Designing a minibinder against FlgN

The target is the FlgN protein from Nitrospina.

Target sequence: MTMTSKLAEQIMNGLESQKTGYNKLLELAGQQKEAIDAGDDEKLVRVIQHKEQHLRSMQELEQALKESANTLTDQDRQDLQERARPLQNQVLDVMEKLIELENTCTETLKAKAVNTREELTELKTRKNNIKQYGMFGVKGTEFSGDA

Starting binder sequence: MFDFFKFKKEVKEALDEIAKAMNSPGGSPFDKELLRAIVRLLFLIFRAVAETKKILKKFKKKKKKKKKKK

Co-folded model of the target and the binder:
């Protein structure tokens, strides 16, 4: 096994780890969506904590891949290109699915936060309207009825 | 949440860069630009996690305030 062959194997293993990492993120994003839909804030906290920890490990993986790739000659990169392409296409596919879930999760959570605020505002407005017309639309009538 | 609209745009831009680099004829799948775009995508997801944590903190504070008023 040559030095170039060892480096190529290391990089291919890193790409496999990248694919596994993004699949785990996709799994966590699915759990995140389930927690949001169920209104289970405690589950959402746990999922977000796990996701944050996993993102940190993926940042380390990406840094290691970058450092390994920086040691490749242009010829090594060309030689690895065809081997790496199917795996990177699989990673891209997972990335696309992940981002759709990420957008859905944040949109749903924002909509939920806005709805809560709007419901509280509506209750406040209705309560204030009842106060102003809470004399049964007869505020002036009580005033006039003494006559 | 103005960051929310910007997030969606920036994520799509990062994905488009990654896809373009991966599918470029004669391009290396380990180009510096591709790896940088991948790291950027992870950073954007990290920012979404941070934002979700902020929203959850606000929900928790609202629940505490409602209980106190009872």

Every structure and binding outcome here comes from prediction, and none has been measured.

Round 1 mutates the binder from F to A at position 4, K to Q at 53, L to A at 56 and K to M at 66. Binder F4 touches target T106, E107 and K110, K53 pairs with target E52, and L56 meets target D41, L44 and V45. Tighter or looser binding after these mutations?

Result: Far looser, by prediction, so the starting sequence remains the working design. No reliable pose emerges, perhaps because both helices give up contacts at once.

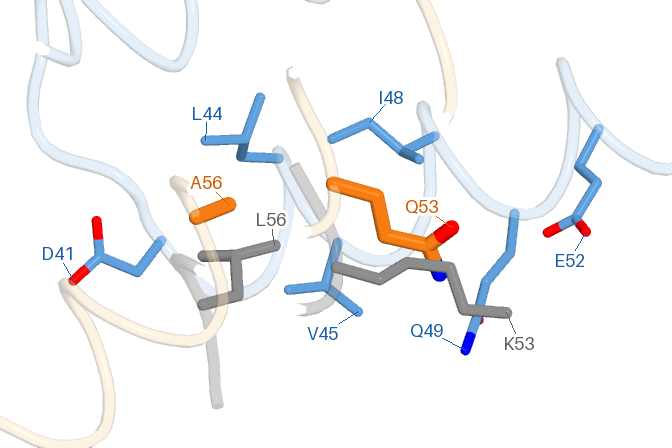
L to A at 56 and K to Q at 53 near target L44, V45 and E52, with old side chains gray, new ones orange and target residues blue. Dashes in these pictures mark polar contacts in a single prediction; the discussion ignores those that don't recur across predictions.

Round 2 tries L to W at position 42, F to D at 46, A to Q at 48 and L to V at 56. Binder L42 rests against target Y22, M58 and E62, and F46 against target L55, R56 and Q59. Would you keep this variant or drop it?

Result: Drop it; predicted binding suffers badly. The binder cannot be placed with confidence. Tryptophan may crowd its site, and aspartate is a poor partner for target L55.

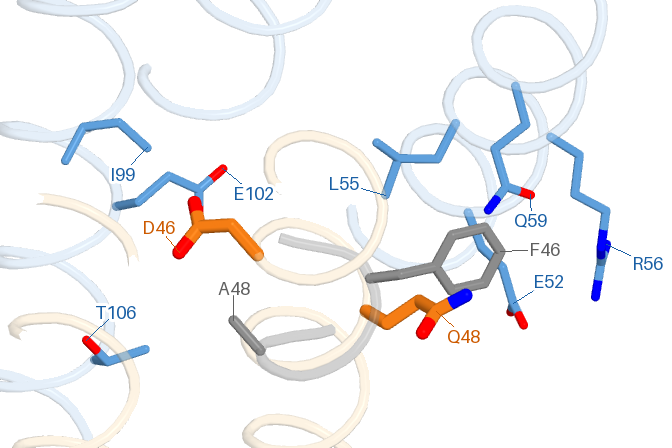
A to Q at 48 and F to D at 46, overlaid on the earlier pose near target L55, R56 and T106.

Round 3 brings A to F at position 19, K to F at 53 and F to L at 59. Binder A19 touches target L92, and F59 lies on target L109 and A113. How does the variant stack up against the working design?

Result: Far behind it in predicted binding, with no dependable pose. Phenylalanine cannot replace the salt bridge to target E52, which may contribute.

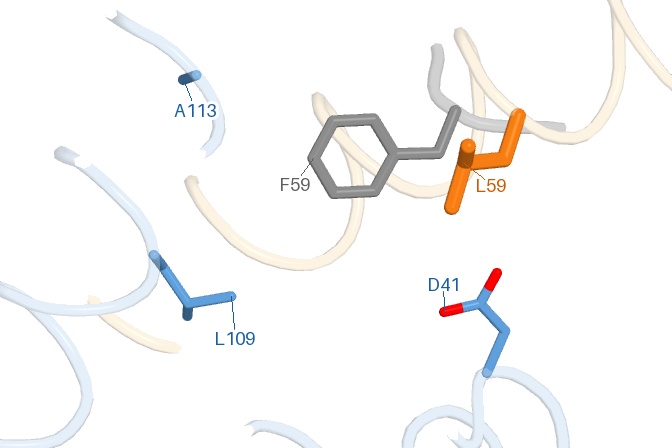
F to L at 59 near target D41, L109 and A113.

Round 4 changes F to Y at position 7, I to M at 18, I to Y at 38 and K to L at 66. Both isoleucines touch target M95. Does this cost us any binding?

Result: Yes, much of the predicted binding is lost. Binder Y38 reaches target Y22, but M18 has no steady contact, suggesting a weaker hold by the first helix.

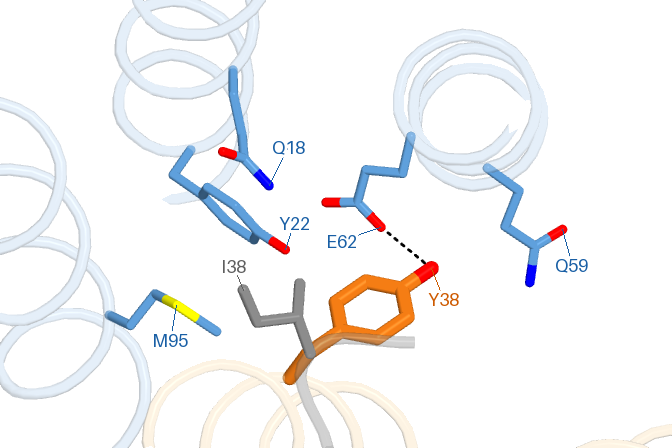
I to Y at 38 near target Y22, E62 and M95.

Round 5 tries M to A at position 22, G to A at 26 in the loop, and L to W at 42. Binder M22 rests on target Q88 and L92. Is binding tighter or looser?

Result: Much looser, as modelled. Both variants with W42 lack a credible pose, hinting at excess bulk, though neither tests it alone.

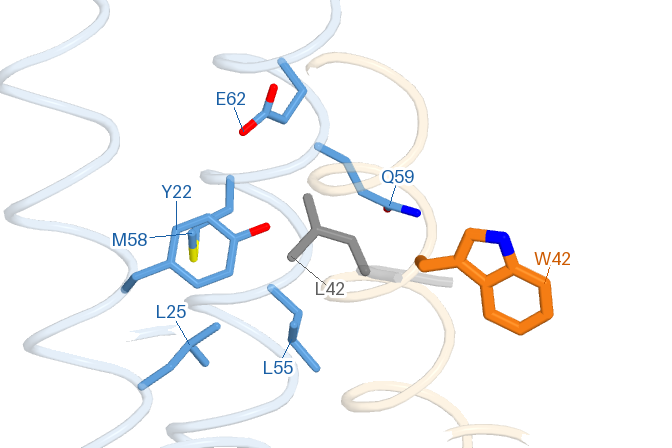
L to W at 42, overlaid on the earlier pose near target Y22, M58 and E62.

Round 6 makes F to P at position 4, S to Q at 28, L to E at 34 and T to I at 52. Binder T52 touches target I48 and L109, while L34 grazes target Q88. Keep it or drop it?

Result: Drop it; computed binding falls sharply. Binder E34 gains a salt bridge to target R85, but P4 hardly reaches the target, and I52 meets the polar target residues Q32 and T106. Lost aromatic packing may outweigh the gain.

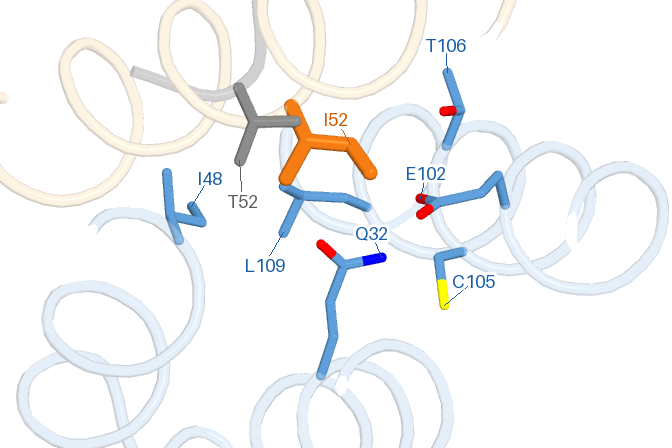
T to I at 52 near target Q32, I48 and T106.

Round 7 changes K to Y at position 53, L to A at 56 and K to E at 66. Binder K53 and L56 contact the target between D41 and E52, while K66 has no regular partner. Where does this variant stand against the working design?

Result: Far behind it, by prediction. Binder Y53 keeps only target I48, and A56 only target L44. The missing salt bridge and thinner packing are likely causes.

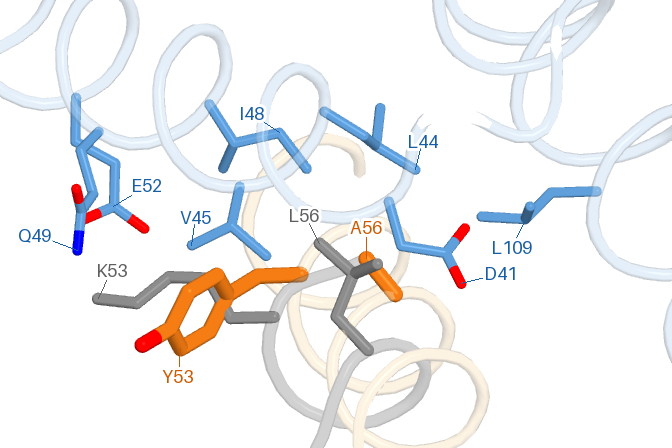
L to A at 56 and K to Y at 53 near target L44, I48 and E52.

Round 8 brings L to P at position 41, F to W at 46, A to V at 48 and K to N at 63. Binder L41 sits against target M95 and I99, and K63 pairs with target D41. Is there a cost in binding?

Result: Yes, a large predicted loss. The pose shifts, and none of the four new residues holds a contact. Proline probably disrupts the second helix.

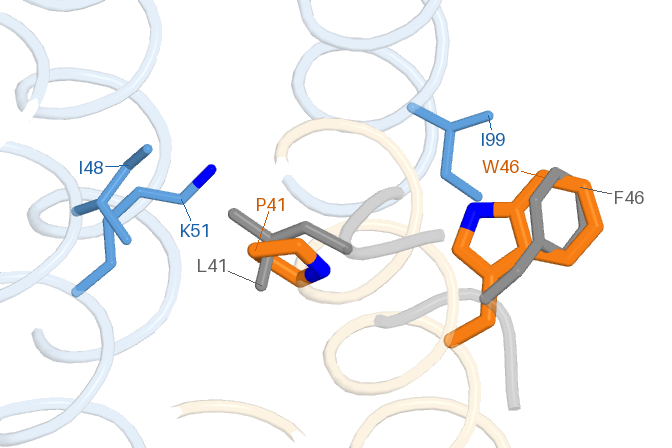
F to W at 46 and L to P at 41 near target I48, K51 and I99, with the old binder overlaid.

Round 9 tries S to K at position 28, F to M at 46, T to Q at 52 and F to I at 59. Binder T52 and F59 both touch target L109. Tighter or looser binding this time?

Result: Neither, really, in the prediction. Binder Q52 forms hydrogen bonds with target Q32, K51, E102 and T106. The first helix loses contacts with target M95 and I99, possibly cancelling that gain. The working design is unchanged.

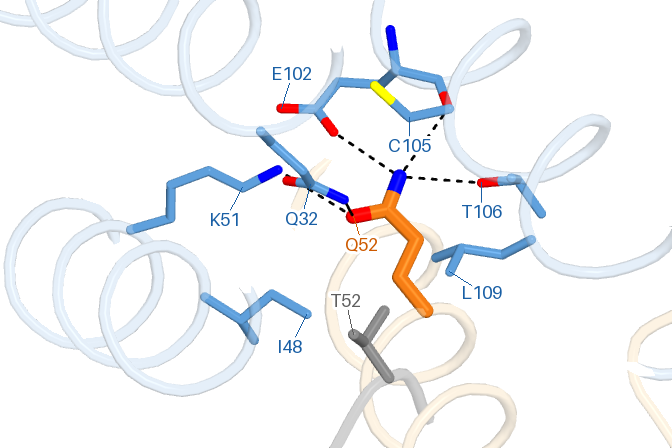
T to Q at 52 near target Q32, K51, E102 and T106.

Round 10 makes I to A at position 18, F to N at 30 and L to V at 35. Binder F30 nestles among target I11, L15, A69, L72 and L80, and L35 touches target K66. Would you keep these or drop them?

Result: Either way; predicted binding hardly shifts, and they are not carried forward. Binder N30 has no lasting contact, so the ring may matter less than its many neighbours suggest.

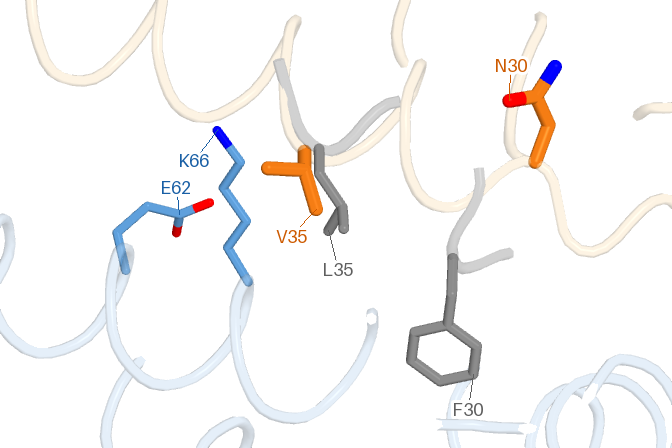
F to N at 30 and L to V at 35 near target E62 and K66, with the old binder overlaid.

Round 11 changes I to L at position 18, M to F at 22, G to Q at 26 and I to R at 38. Binder I38 lies against target E62 and M95. How does this compare with the working design?

Result: Behind it in modelled binding. Binder R38 forms a salt bridge with target E62, but lost first-helix contacts with target M95 and I99 may count for more.

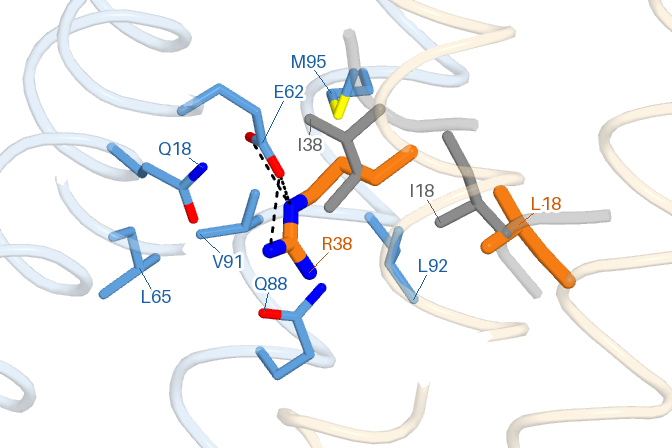
I to R at 38 and I to L at 18 near target E62, L92 and M95.

Round 12 brings F to M at position 30, I to Q at 38, L to I at 56 and F to L at 59. These second-helix residues touch target L72, M95, L44 and L109 respectively, among others. Do the mutations cost us anything?

Result: Yes, predicted binding drops steeply. Binder Q38 hydrogen bonds to target E62, but the binder docks differently and L59 leaves target L109. The contacts single out no cause.

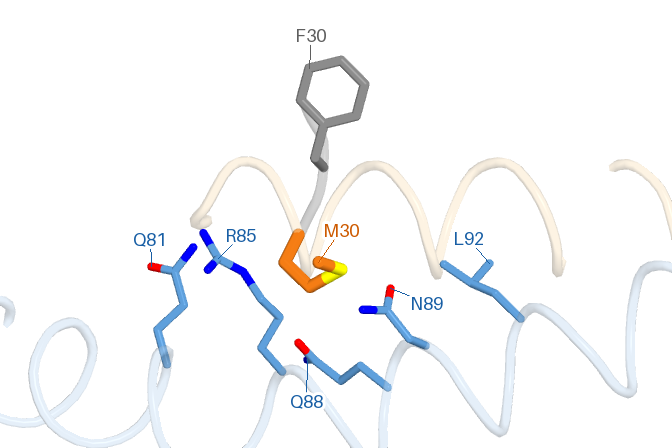
F to M at 30 near target R85 and Q88, with the old binder overlaid.

Round 13 tries I to E at position 38, V to A at 49 and F to H at 59. Binder I38 neighbours target E62, and V49 touches target K51. Tighter or looser?

Result: Far looser, as computed, and in a different pose. Binder H59 hydrogen bonds to target D41, while E38 sits close to target E62, where the two negative charges probably repel.

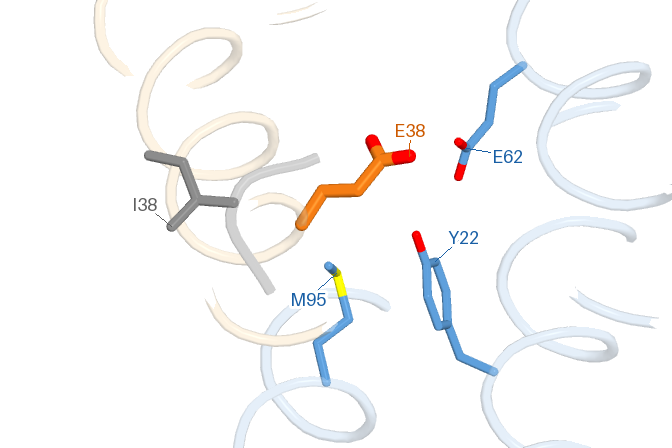
I to E at 38 near target Y22, E62 and M95, with the old binder overlaid.

Round 14 makes M to I at position 22, P to N at 29, L to R at 42 and F to I at 59. In the binder's loop, P29 touches target Q81, A84 and Q88, while binder L42 meets target Y22, M58 and E62. Keep the variant or drop it?

Result: Keep it; predicted binding improves, and this becomes the working design. Binder R42 forms a salt bridge with target E62 while still lying against target M58. Both isoleucines preserve the earlier contacts, and N29 comes free. The charge pair plausibly helps, but four mutations share the outcome.

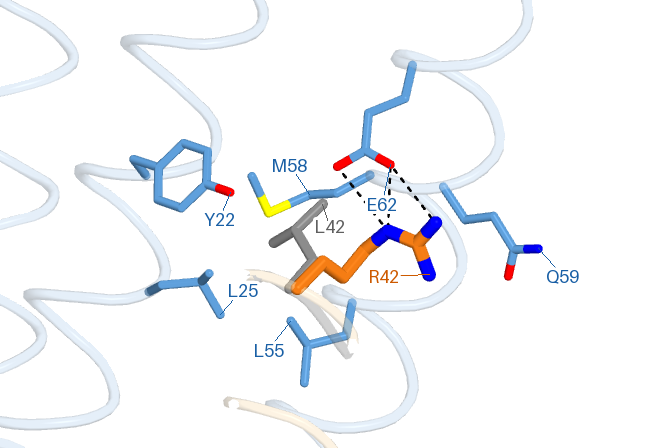
L to R at 42 near target M58, Q59 and E62.

Round 15 changes S to K at position 24, F to I at 30 and I to V at 55. Binder S24 now has a backbone hydrogen bond with target Q81, F30 touches target R77 and Q81, and I55 meets target L109 and K110. How does this stack up against the new working design?

Result: Far behind it, by prediction. Binder V55 keeps its partners, but K24 loses the hydrogen bond and I30 loses target R77, which may loosen the region around the loop.

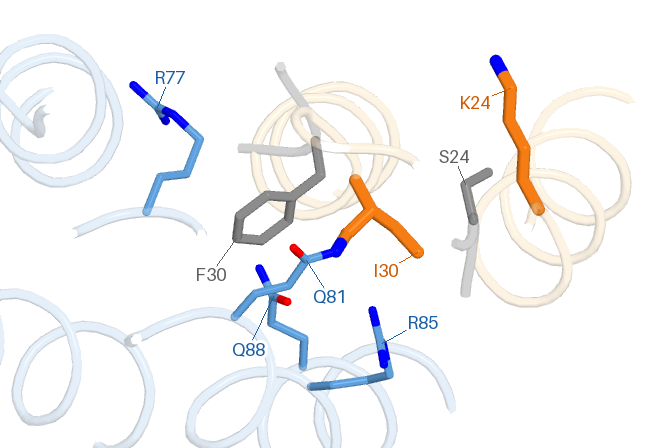
F to I at 30 and S to K at 24 near target R77 and Q81.

Round 16 brings G to L at position 27, R to L at 42 and I to V at 59. Binder R42 pairs with target E62, and I59 rests on target L109 and A113. Does this cost any binding?

Result: Yes, the expected loss is large. Binder L42 packs without the salt bridge, and V59 only brushes target D41. Either loss could be responsible.

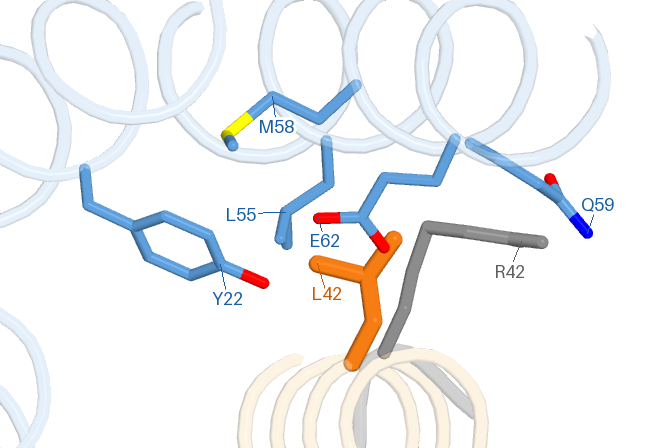
R to L at 42 near target M58, Q59 and E62.

Round 17 tries K to N at position 8, I to S at 22, D to E at 31 and K to V at 65. Binder K8 and D31 pair with target E107 and R77 respectively, and I22 covers target Q88 and L92. Is binding tighter or looser afterwards?

Result: Much looser, in the prediction. Binder E31 keeps its salt bridge, but N8 trades its own for a hydrogen bond to target N103. Binder S22 makes only glancing contact, probably being too small and polar to cover target L92.

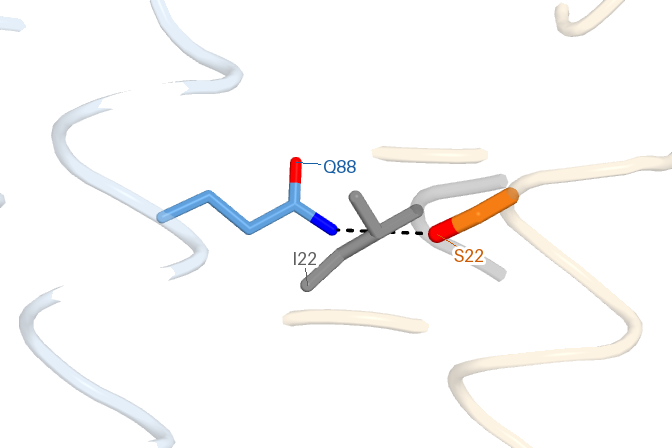
I to S at 22 near target Q88, with the old binder overlaid.

Round 18 makes I to V at position 18, L to D at 41 and T to Y at 52. Binder I18 and L41 together cover target L92, M95 and I99. Would you keep this one or drop it?

Result: Drop it; modelled binding suffers heavily. The binder shifts, putting D41 beside target K51 and Y52 against target L15 and M95. A charge at position 41 likely suits the original hydrophobic patch poorly.

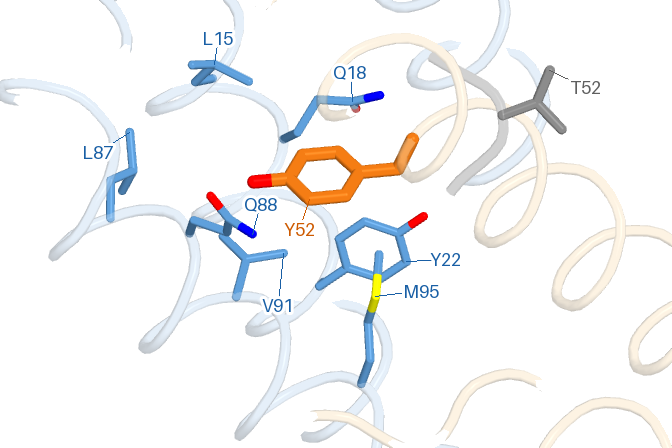
T to Y at 52 near target L15, Q18 and M95, with the old binder overlaid.

Round 19 changes L to F at position 41, F to M at 46 and T to Q at 52. Binder L41 touches target M95 and I99, F46 target L55 and R56, and T52 target I48 and L109. How does the variant compare with the working design?

Result: Ahead of it in predicted binding, so all three mutations stay. Binder F41 adds target Y22, M46 retains target L55, and Q52 hydrogen bonds to target Q32, K51, E102 and T106. Since M46 and Q52 bring no net gain in round 9, the new ring may be what helps, but the other differences leave that unproven.

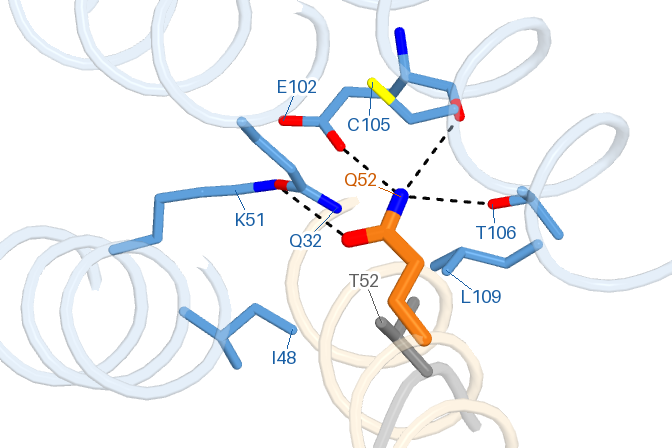
T to Q at 52 among target Q32, K51, E102 and T106.

The best design overall combines the mutations of rounds 14 and 19: MFDFFKFKKEVKEALDEIAKAINSPGGSNFDKELLRAIVRFRFLIMRAVAEQKKILKKIKKKKKKKKKKK

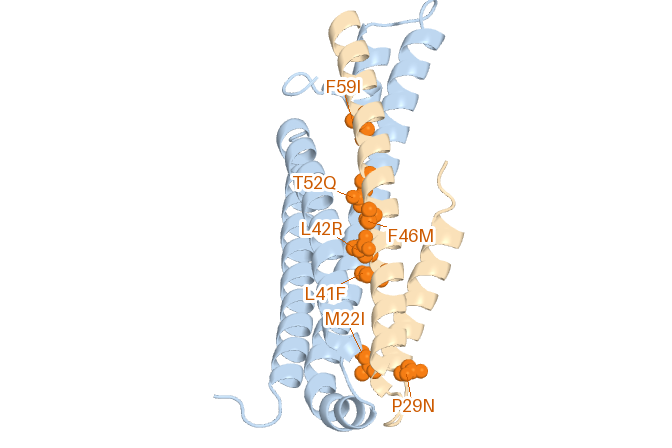
The final complex, with the target pale blue, the binder pale orange and side chains that differ from the start as orange spheres.

The predictions favor a two-helix binder that covers target L92, M95 and I99 with hydrophobic side chains, here binder V11, L15, I18, I22, I38 and F41. Further along, they favor an aromatic ring at binder position 4, leucine at 56 against target L44 and V45, and isoleucine at 59 against target L109 and A113.

Around this packing they favor matched charges: binder R42, K53, K8 and K63 opposite target E62, E52, E107 and D41 respectively. Glutamine at binder position 52, able to both donate and accept hydrogen bonds, suits the polar site around target Q32 and E102.

The predictions argue against proline or aspartate at binder position 41, tryptophan at 42, polar or charged residues at 38, small residues at 22 or 56, and giving up lysine at 53. Every round combines several mutations, so each of these preferences is an inference.